The binder covers a mostly helical surface, where small alanines and exposed aromatic rings lie among charged side chains. This surface belongs to an HK97 gp10 family phage protein from a Candidatus Bathyarchaeota archaeon, and the sequence used may be just one domain of it. The binder is a nanobody. All structures and binding outcomes here come from computation, and none has been measured.

Target sequence: MRITKTVSLEDLAIELRMLPQKMAQAVQDSLNVPYMVAAAKAFCPVDTGALMDSIREERRGPYSVALVAGGEQYINPRTGRPVDYARHVHDGSSRMPPRPFLLQAILAEKHRLRGEILERTAEAT

Starting nanobody: QVQLQESGGGLVQPGGSLRLSCAASGTIDKINIMGWYRQAPGKERELVASILFDGSANYAESVEGRFTISRDNVKNTLYLQMNSLKPEDTAMYYCRDFLTDSWGQGTQVTVSS

Predicted structure:
């Protein structure tokens, strides 16, 4: 079963309007680099390859994106089974503590974007 | 593309220390999101530590308090300071760049009496 966490970036839209257009564009362009996916991988405790490959973004709107892990199309090469355990890794189970790698990645991305905006604001003043 | 080269592995007694280095080169100007993995014989490769853009770090429970990940963005080098080493830490250690999914070739750490 896949796990999905929706991310709202509405505050980003408001803050970008306070920047010169070229600086706002630079922050927007940084969203094209897969920092959030990379951060999720950096927090994920299991390197089966398939779980890592299953981490992706799904766009839901101009300032709304979903971060997703797992799915039947992603096959663990060691076991031959689909990645149906992403929720258990993330939320924990009776046998494992939670490792909320999608939530950690979302927090890391919001922190990164805040830093970008602060840096650009300082340059503009 | 990014090229990663690990160094600093070796043989050490239990309780000892080692510092691993991972030199990054190629099309990347600075370390953003990178980490260290290890693989012991017969086991899966496991995340040991990772560092994010802002310098914040994440550690496996088995190494927390003993290992420290850090980076030098002038030298484009990632470090892993390993203290209070145990025989269980014996493994091949790999550096990874999470933006490019690049891996180093690994450096061996052996903790033995």
């Amino acid at each position: 079963m896949r796990i999905t966490k929706t991310v709202s970036l509405e505050d980003l839209a408001i803050e970008l309007r306070m920047l010169p257009q070229k600086m706002a564009q630079a922050v927007q362009d940084s969203l094209n680099v897969p920092y959030m996916v990379a951060a999720a991988k950096a927090f994920c405790p299991v390197d089966t390859g398939a779980l890592m490959d299953s981490i992706r973004e799904e766009r839901r709107g101009p300032y709304s994106v979903a971060l997703v892990a797992g799915g039947e199309q992603y096959i663990n090469p060691r076991t031959g089974r689909p990645v149906d355990y992403a929720r258990h890794v993330h939320d924990g189970s009776s046998r494992m503590p939670p490792r909320p790698f999608l939530l950690q990645a979302i927090l890391a991305e919001k922190h990164r974007l805040r830093g970008e905006i602060l840096e650009r604001t300082a340059e503009a003043t | 593309q990014v090229q990663l080269q690990e160094s600093g592995g070796g043989l050490v007694q239990p309780g000892g220390s080692l510092r691993l280095s991972c030199a990054a080169s190629g099309t990347i100007d600075k370390i953003n999101i990178m980490g260290w993995y290890r693989q012991a014989p017969g086991k899966e490769r496991e995340l040991v530590a990772s560092i994010l853009f802002d310098g914040s770090a994440n550690y496996a429970e088995s190494v927390e308090g003993r290992f420290t990940i850090s980076r030098d963005n002038v030298k484009n080098t990632l470090y892993l300071q390993m203290n209070s080493l145990k025989p269980e830490d014996t493994a091949m250690y790999y550096c990874r760049d999470f933006l490019t999914d690049s891996w180093g070739q690994g450096t061996q750490v052996t903790v033995s009496s």

Numbering runs sequentially along each chain and follows no antibody scheme. At the start, the binder's three CDR loops converge on the target helix carrying Y35, A38, A39, K41, A42 and F43, while CDR2 also reaches target H111 and R112 on another helix. Each variant is made from the current lead, the best design so far, and compared with it. Edits always refer to the binder.

Problem: What does A57T do in CDR2?

Solution: Predicted affinity rises, and this variant becomes the current lead. A57 has no consistent target contact, whereas the larger threonine grazes target F43. Elsewhere, binder L99 trades target A38 for V33 and P34. So faint a touch hardly explains the gain, which may be indirect.

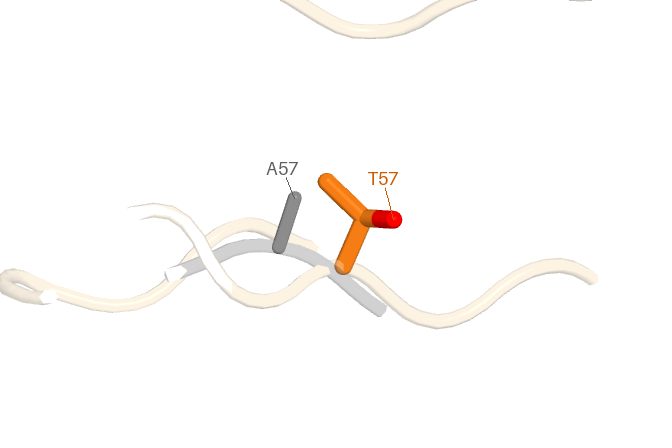
A57T, with no target residue near enough to draw; close-ups show old side chains in gray, new ones in orange and target residues in blue. Dashes in these pictures mark polar contacts in a single prediction; a bond that most other predictions lack is treated as absent in the text.

Problem: How does the CDR2 pair F53M/N58D fare?

Solution: It underperforms badly in silico and is dropped. In the current lead, F53 lies against target A108, H111 and R112, while N58 rests on target F43 and hydrogen-bonds to the A42 backbone. The variant has no reliable placement on the target. Aspartate adds charge and cannot donate a side-chain hydrogen bond, but this pair alone cannot assign blame.

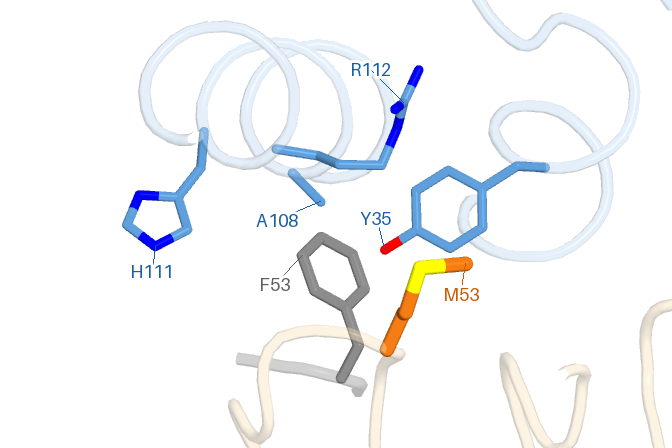
F53M beside target Y35, A108, H111 and R112.

Problem: What happens with F53M by itself?

Solution: Predicted affinity falls, so F53 stays. The flexible methionine keeps target R112 and reaches Y35, but gives up the ring's contacts with A108 and H111. Binder D29 also loses its hydrogen bond to target Y35, and binder K30 its salt bridge to E119. The setback is milder than before, suggesting that N58D adds damage of its own.

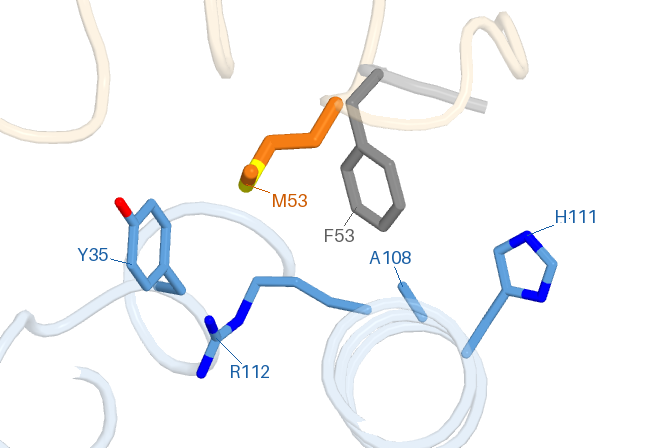
F53M with target Y35, A108, H111 and R112.

Problem: What comes of N58W/F98Q, spanning CDR2 and CDR3?

Solution: The pair is predicted to be severely damaging and is discarded. No dependable pose emerges. Bulky tryptophan replaces the asparagine beside target A42 and F43, and polar glutamine replaces a ring that covers target A38, K41 and A42. Crowding, lost nonpolar contact or both could be responsible.

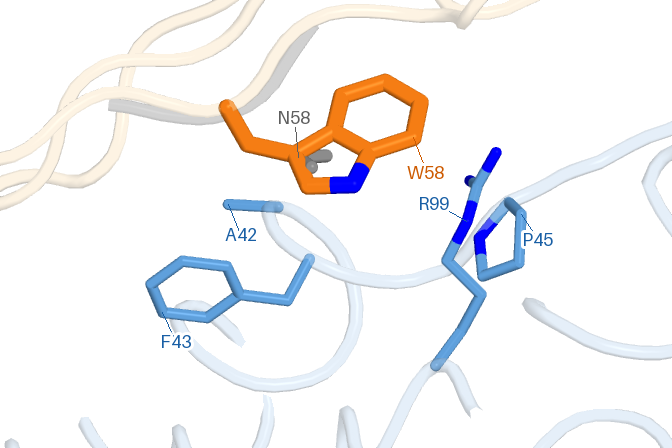
N58W, with the variant laid onto the earlier design's pose, near target A42, F43, P45 and R99.

Problem: How do the CDR2 neighbours L52I/F53M behave together?

Solution: This variant outperforms the current lead in silico and replaces it. Where L52 touches only target F43, I52 also reaches A39 and A108. M53 leaves target H111 and R112 to lie among Y35, A39, A108 and E109. Binder K30 gains a salt bridge to target E116, although binder D54 and N58 lose their hydrogen bonds to target H111 and A42.

Since F53M alone lowers predicted affinity, L52I makes the difference. Its branch near the backbone may help both side chains settle between the helices. L52I is not tested with F53 in place.

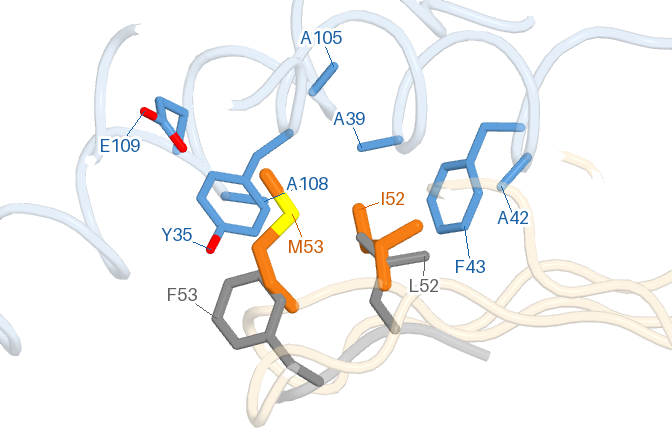
L52I/F53M among target Y35, A39, A42, F43, A105, A108 and E109.

Problem: What is the effect of T57S in CDR2?

Solution: Predicted affinity holds steady, and T57 is retained. Serine skims target F43 just as threonine does, so the extra methyl group appears to contribute little.

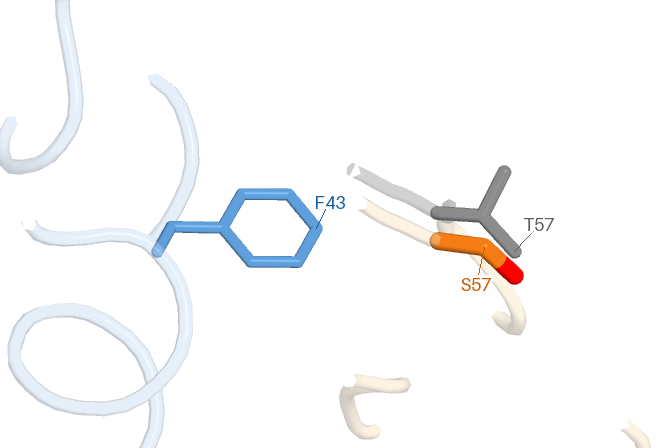
T57S next to target F43.

Problem: What follows from I33V/L99V, in CDR1 and CDR3?

Solution: The pair is predicted to be tolerated, with no gain to carry forward. Binder V33 keeps target A38 and A39 but loses Y35. Binder V99 keeps Y35 but no longer reaches target V33 and P34. Contacts from binder D29 to target Y35 and from binder K30 to E116 go, while binder N32 picks up Y35 and M53 picks up R112. Smaller nonpolar side chains seem adequate at both positions.

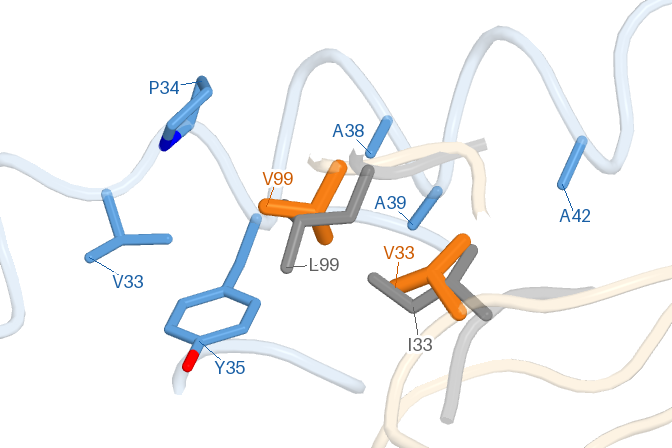
I33V/L99V with target V33, P34, Y35, A38, A39 and A42.

Problem: How does F98A in CDR3 compare?

Solution: Predicted affinity falls sharply, and F98 stays. The ring spans target A38, K41 and A42, whereas alanine reaches only A38. A new hydrogen bond from binder N58 to the target F43 backbone does not compensate. Alanines leave a helix surface low and open, and a broad side chain is probably needed to cover it.

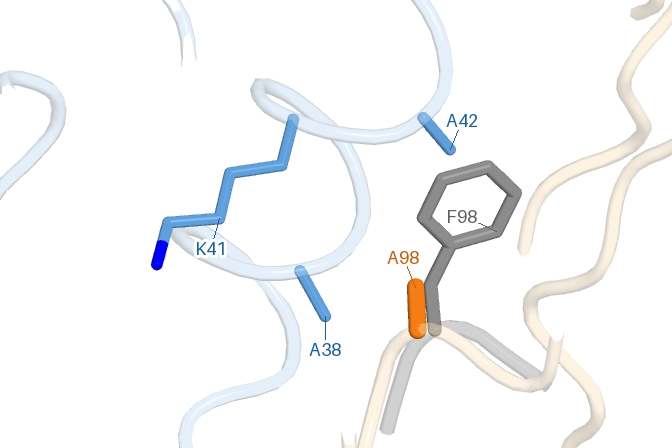
F98A facing target A38, K41 and A42.

Problem: What does I33N do in CDR1?

Solution: It is predicted to be highly damaging and is not kept. I33 sits against target Y35, A38 and A39, but the variant docks differently, with N33 against target P100. Asparagine is similar in size to isoleucine, so the likely trouble is burying a polar amide on a nonpolar patch.

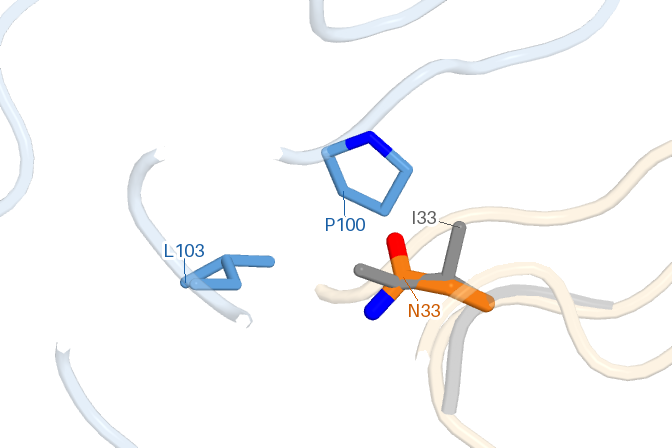
I33N, with the old binder laid onto the new pose, near target P100 and L103.

Problem: How does S50T in CDR2 turn out?

Solution: The variant runs level with the current lead in silico, so S50 remains. Both residues touch target A42 and hydrogen-bond to its backbone. Threonine preserves the hydroxyl, and there seems to be room for its methyl group.

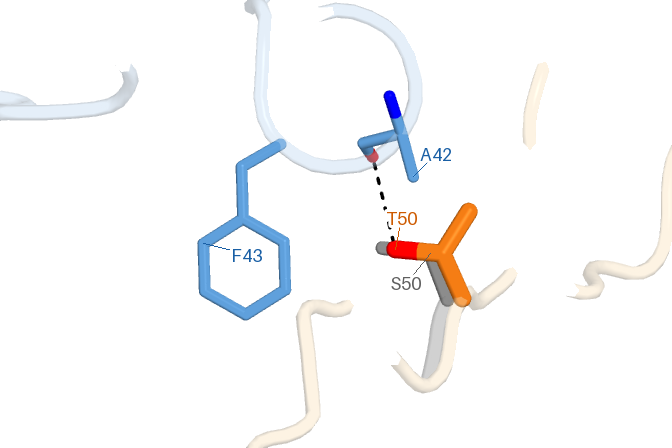
S50T beside target A42 and F43.

Problem: What about S56M, also in CDR2?

Solution: It underperforms in silico and is set aside. Serine rests on target F43, while the longer methionine goes to L107 and A108 instead. Binder D54 loses target A108, and M53 exchanges E109 for R112. The new nonpolar contact may come at the cost of displacing its neighbours in the loop.

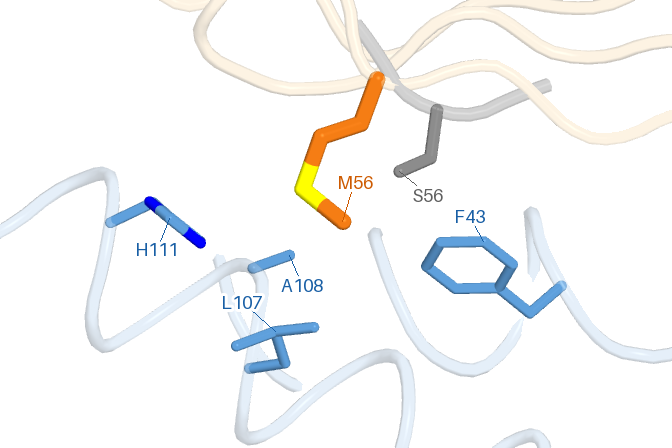
S56M with target F43, L107, A108 and H111.

Problem: What results from D29P in CDR1?

Solution: Predicted affinity is essentially unchanged, and D29 stays. Aspartate lies against target Y35 and hydrogen-bonds to it, while proline makes no lasting contact. The salt bridge from binder K30 to target E116 also disappears. These polar contacts look dispensable, perhaps because water can substitute for them.

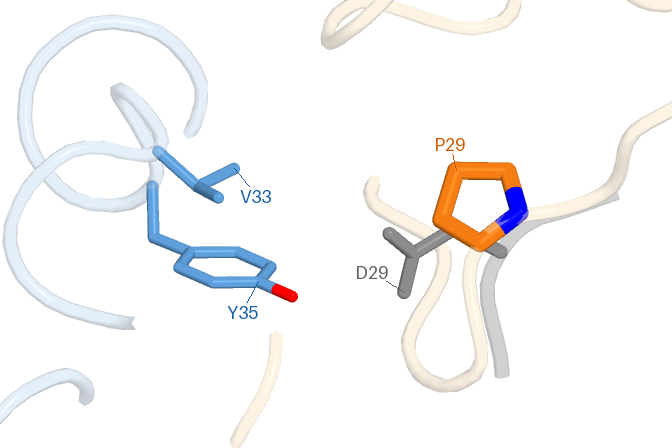
D29P near target V33 and Y35.

Problem: How does F98T fare in CDR3?

Solution: Predicted affinity drops, and the edit is rejected. Like alanine, threonine touches target A38 but leaves K41 and A42 uncovered, again pointing to the value of the ring's reach. The penalty is smaller than with alanine, a difference their matching contacts do not explain.

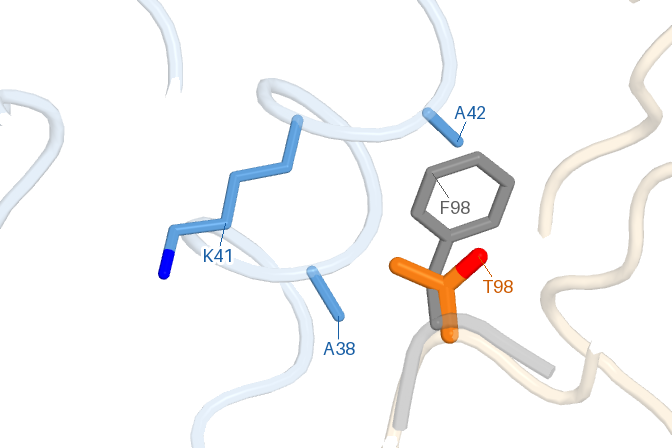
F98T facing target A38, K41 and A42.

Problem: What happens with M53V in CDR2?

Solution: The edit is predicted to be damaging, so M53 is kept. Valine touches only target R112, abandoning Y35, A39, A108 and E109. Binder D54 and N58 regain their hydrogen bonds to target H111 and A42, while binder D29 loses Y35 and K30 loses E116. With I52 next door, methionine's length probably fills a space that valine cannot.

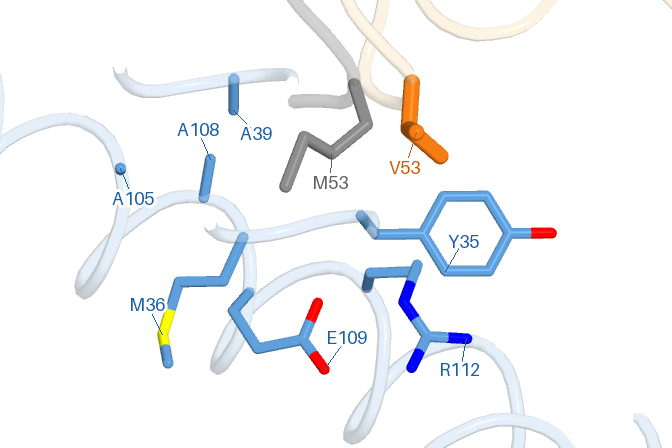
M53V among target Y35, M36, A39, A105, A108, E109 and R112.

Problem: What comes of S50Y/L99N, in CDR2 and CDR3?

Solution: The variant underperforms by a wide margin in silico and is dropped. It yields no trustworthy pose. Tyrosine may be too large for serine's place against target A42, and asparagine may be too polar for leucine's place on target V33, P34 and Y35. The two effects cannot be separated here.

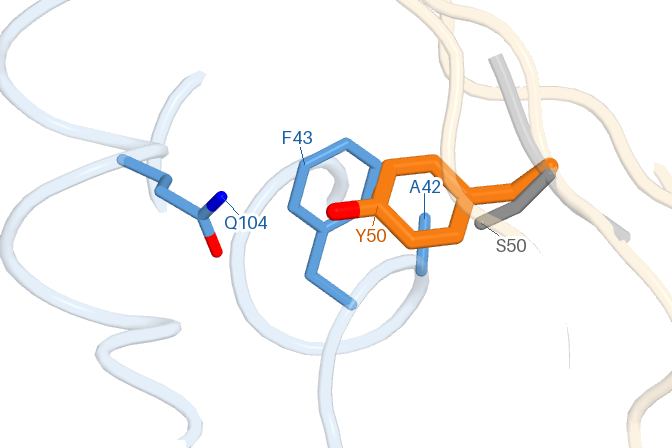
S50Y, with the variant laid onto the earlier design's pose, near target A42, F43 and Q104.

Problem: What does K30R do in CDR1?

Solution: It is predicted to be tolerated without benefit, and K30 remains. Lysine forms salt bridges with target E116 and E119, while arginine keeps the positive charge but pairs only with E119. Once more, the E116 bridge appears optional.

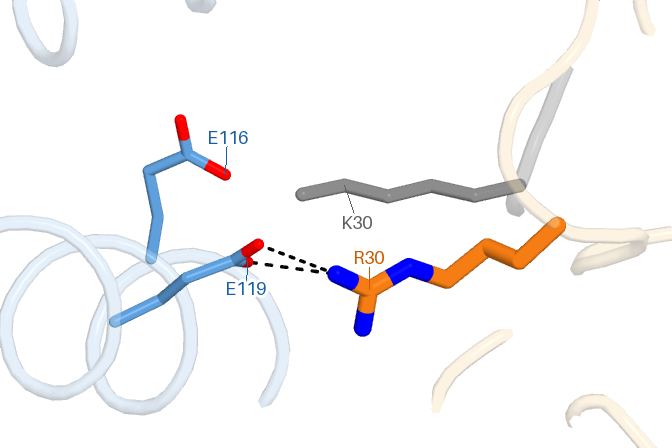
K30R with target E116 and E119.

Problem: What if K30R is combined with a CDR2 edit, as K30R/S50H?

Solution: Predicted affinity declines, and neither edit is adopted. R30 now pairs with target E116 and comes near the like-charged R120. H50 keeps the hydrogen bond to the target A42 backbone and also touches F43, but binder I52 loses target A39 and N58 loses F43. A new salt bridge from binder D101 to target K41 does not rescue the variant. Because K30R alone is neutral, S50H is the likelier cause, perhaps by crowding its neighbours.

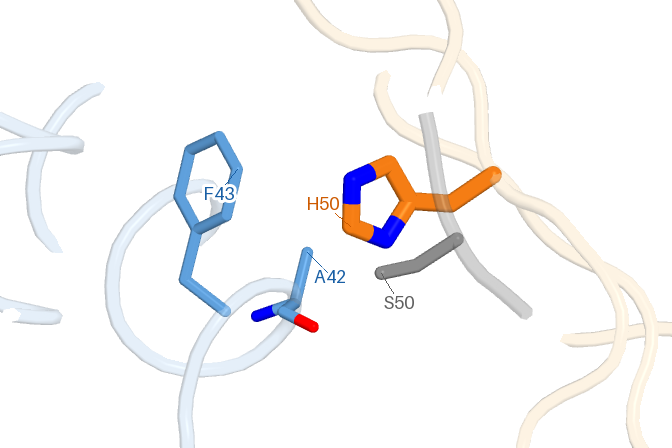
S50H against target A42 and F43.

Problem: How does the CDR1 pair I31L/I33V compare?

Solution: In silico it matches the current lead, which stays in place. I31 touches target Y35 and R112, whereas L31 has no persistent partner. Binder V33 again holds target A38 and A39 while releasing Y35. Binder D29 also leaves Y35, but N32 moves onto it, so CDR1 appears able to meet this tyrosine in several ways.

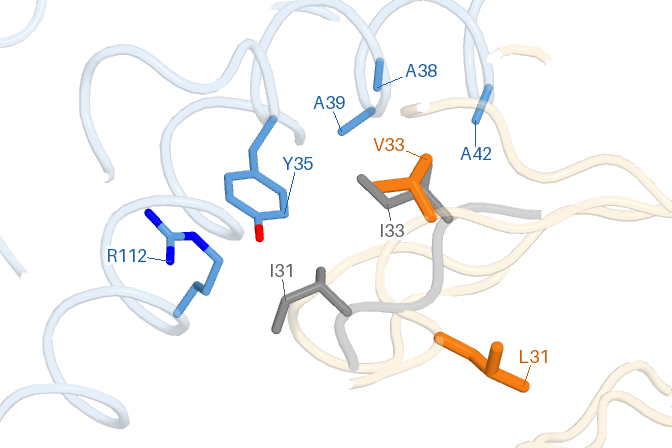
I31L/I33V with target Y35, A38, A39, A42 and R112.

Problem: What is the effect of D54N in CDR2?

Solution: Predicted affinity hardly moves, and D54 is retained. Asparagine has nearly the same shape as aspartate and lies against the same target residues, A108 and H111. The negative charge seems unnecessary.

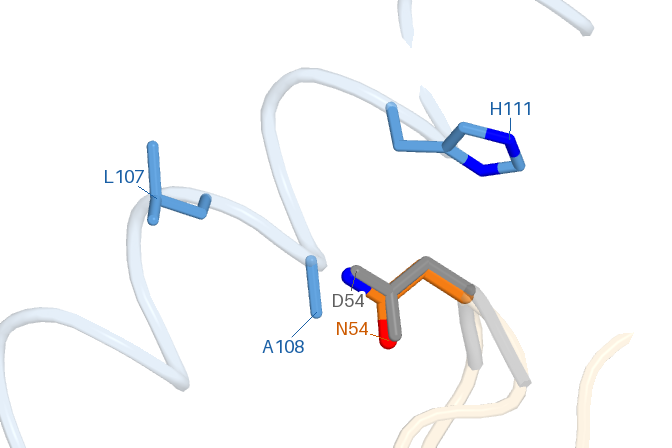
D54N near target L107, A108 and H111.

The best design overall carries L52I/F53M/A57T. It outperforms the starting nanobody in silico, and its interface is predicted with moderate confidence.

Final nanobody: QVQLQESGGGLVQPGGSLRLSCAASGTIDKINIMGWYRQAPGKERELVASIIMDGSTNYAESVEGRFTISRDNVKNTLYLQMNSLKPEDTAMYYCRDFLTDSWGQGTQVTVSS

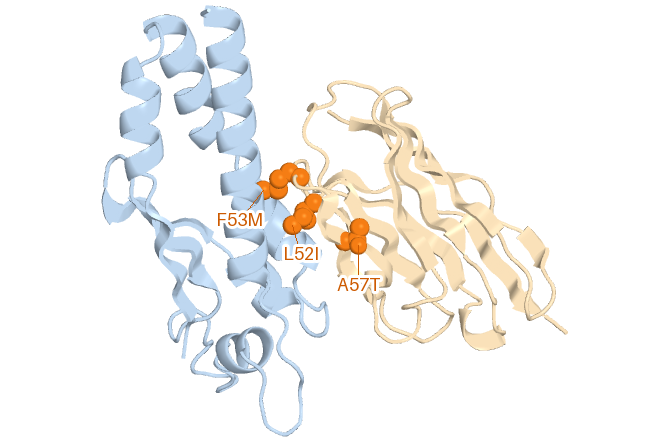
The whole final complex, with the target pale blue, the binder pale orange and side chains that differ from the start as orange spheres.

For this target, the predictions favor nonpolar cover over the helix face running from Y35 to F43. Binder position 98 does best with the phenylalanine ring across target A38, K41 and A42. Binder position 33 needs a nonpolar side chain, isoleucine or valine, on target A38 and A39. Binder I52 and M53 work as a pair, bridging from target A39 to A108, and methionine is favored only with that isoleucine beside it.

Around this core, the predictions favor a small hydroxyl residue at binder position 50 to meet the target A42 backbone, and serine at 56 and asparagine at 58 against target F43. Threonine or serine serves at binder position 57, and leucine or valine at 99 beside target Y35. Binder positions 29, 30, 31 and 54 accept the changes tried, and extra salt bridges or hydrogen bonds do not reliably raise predicted affinity.

The changes to avoid in the binder are shrinking 98 or 53, making 33 polar, adding bulk at 50 or 56, and probably placing a negative charge at 58.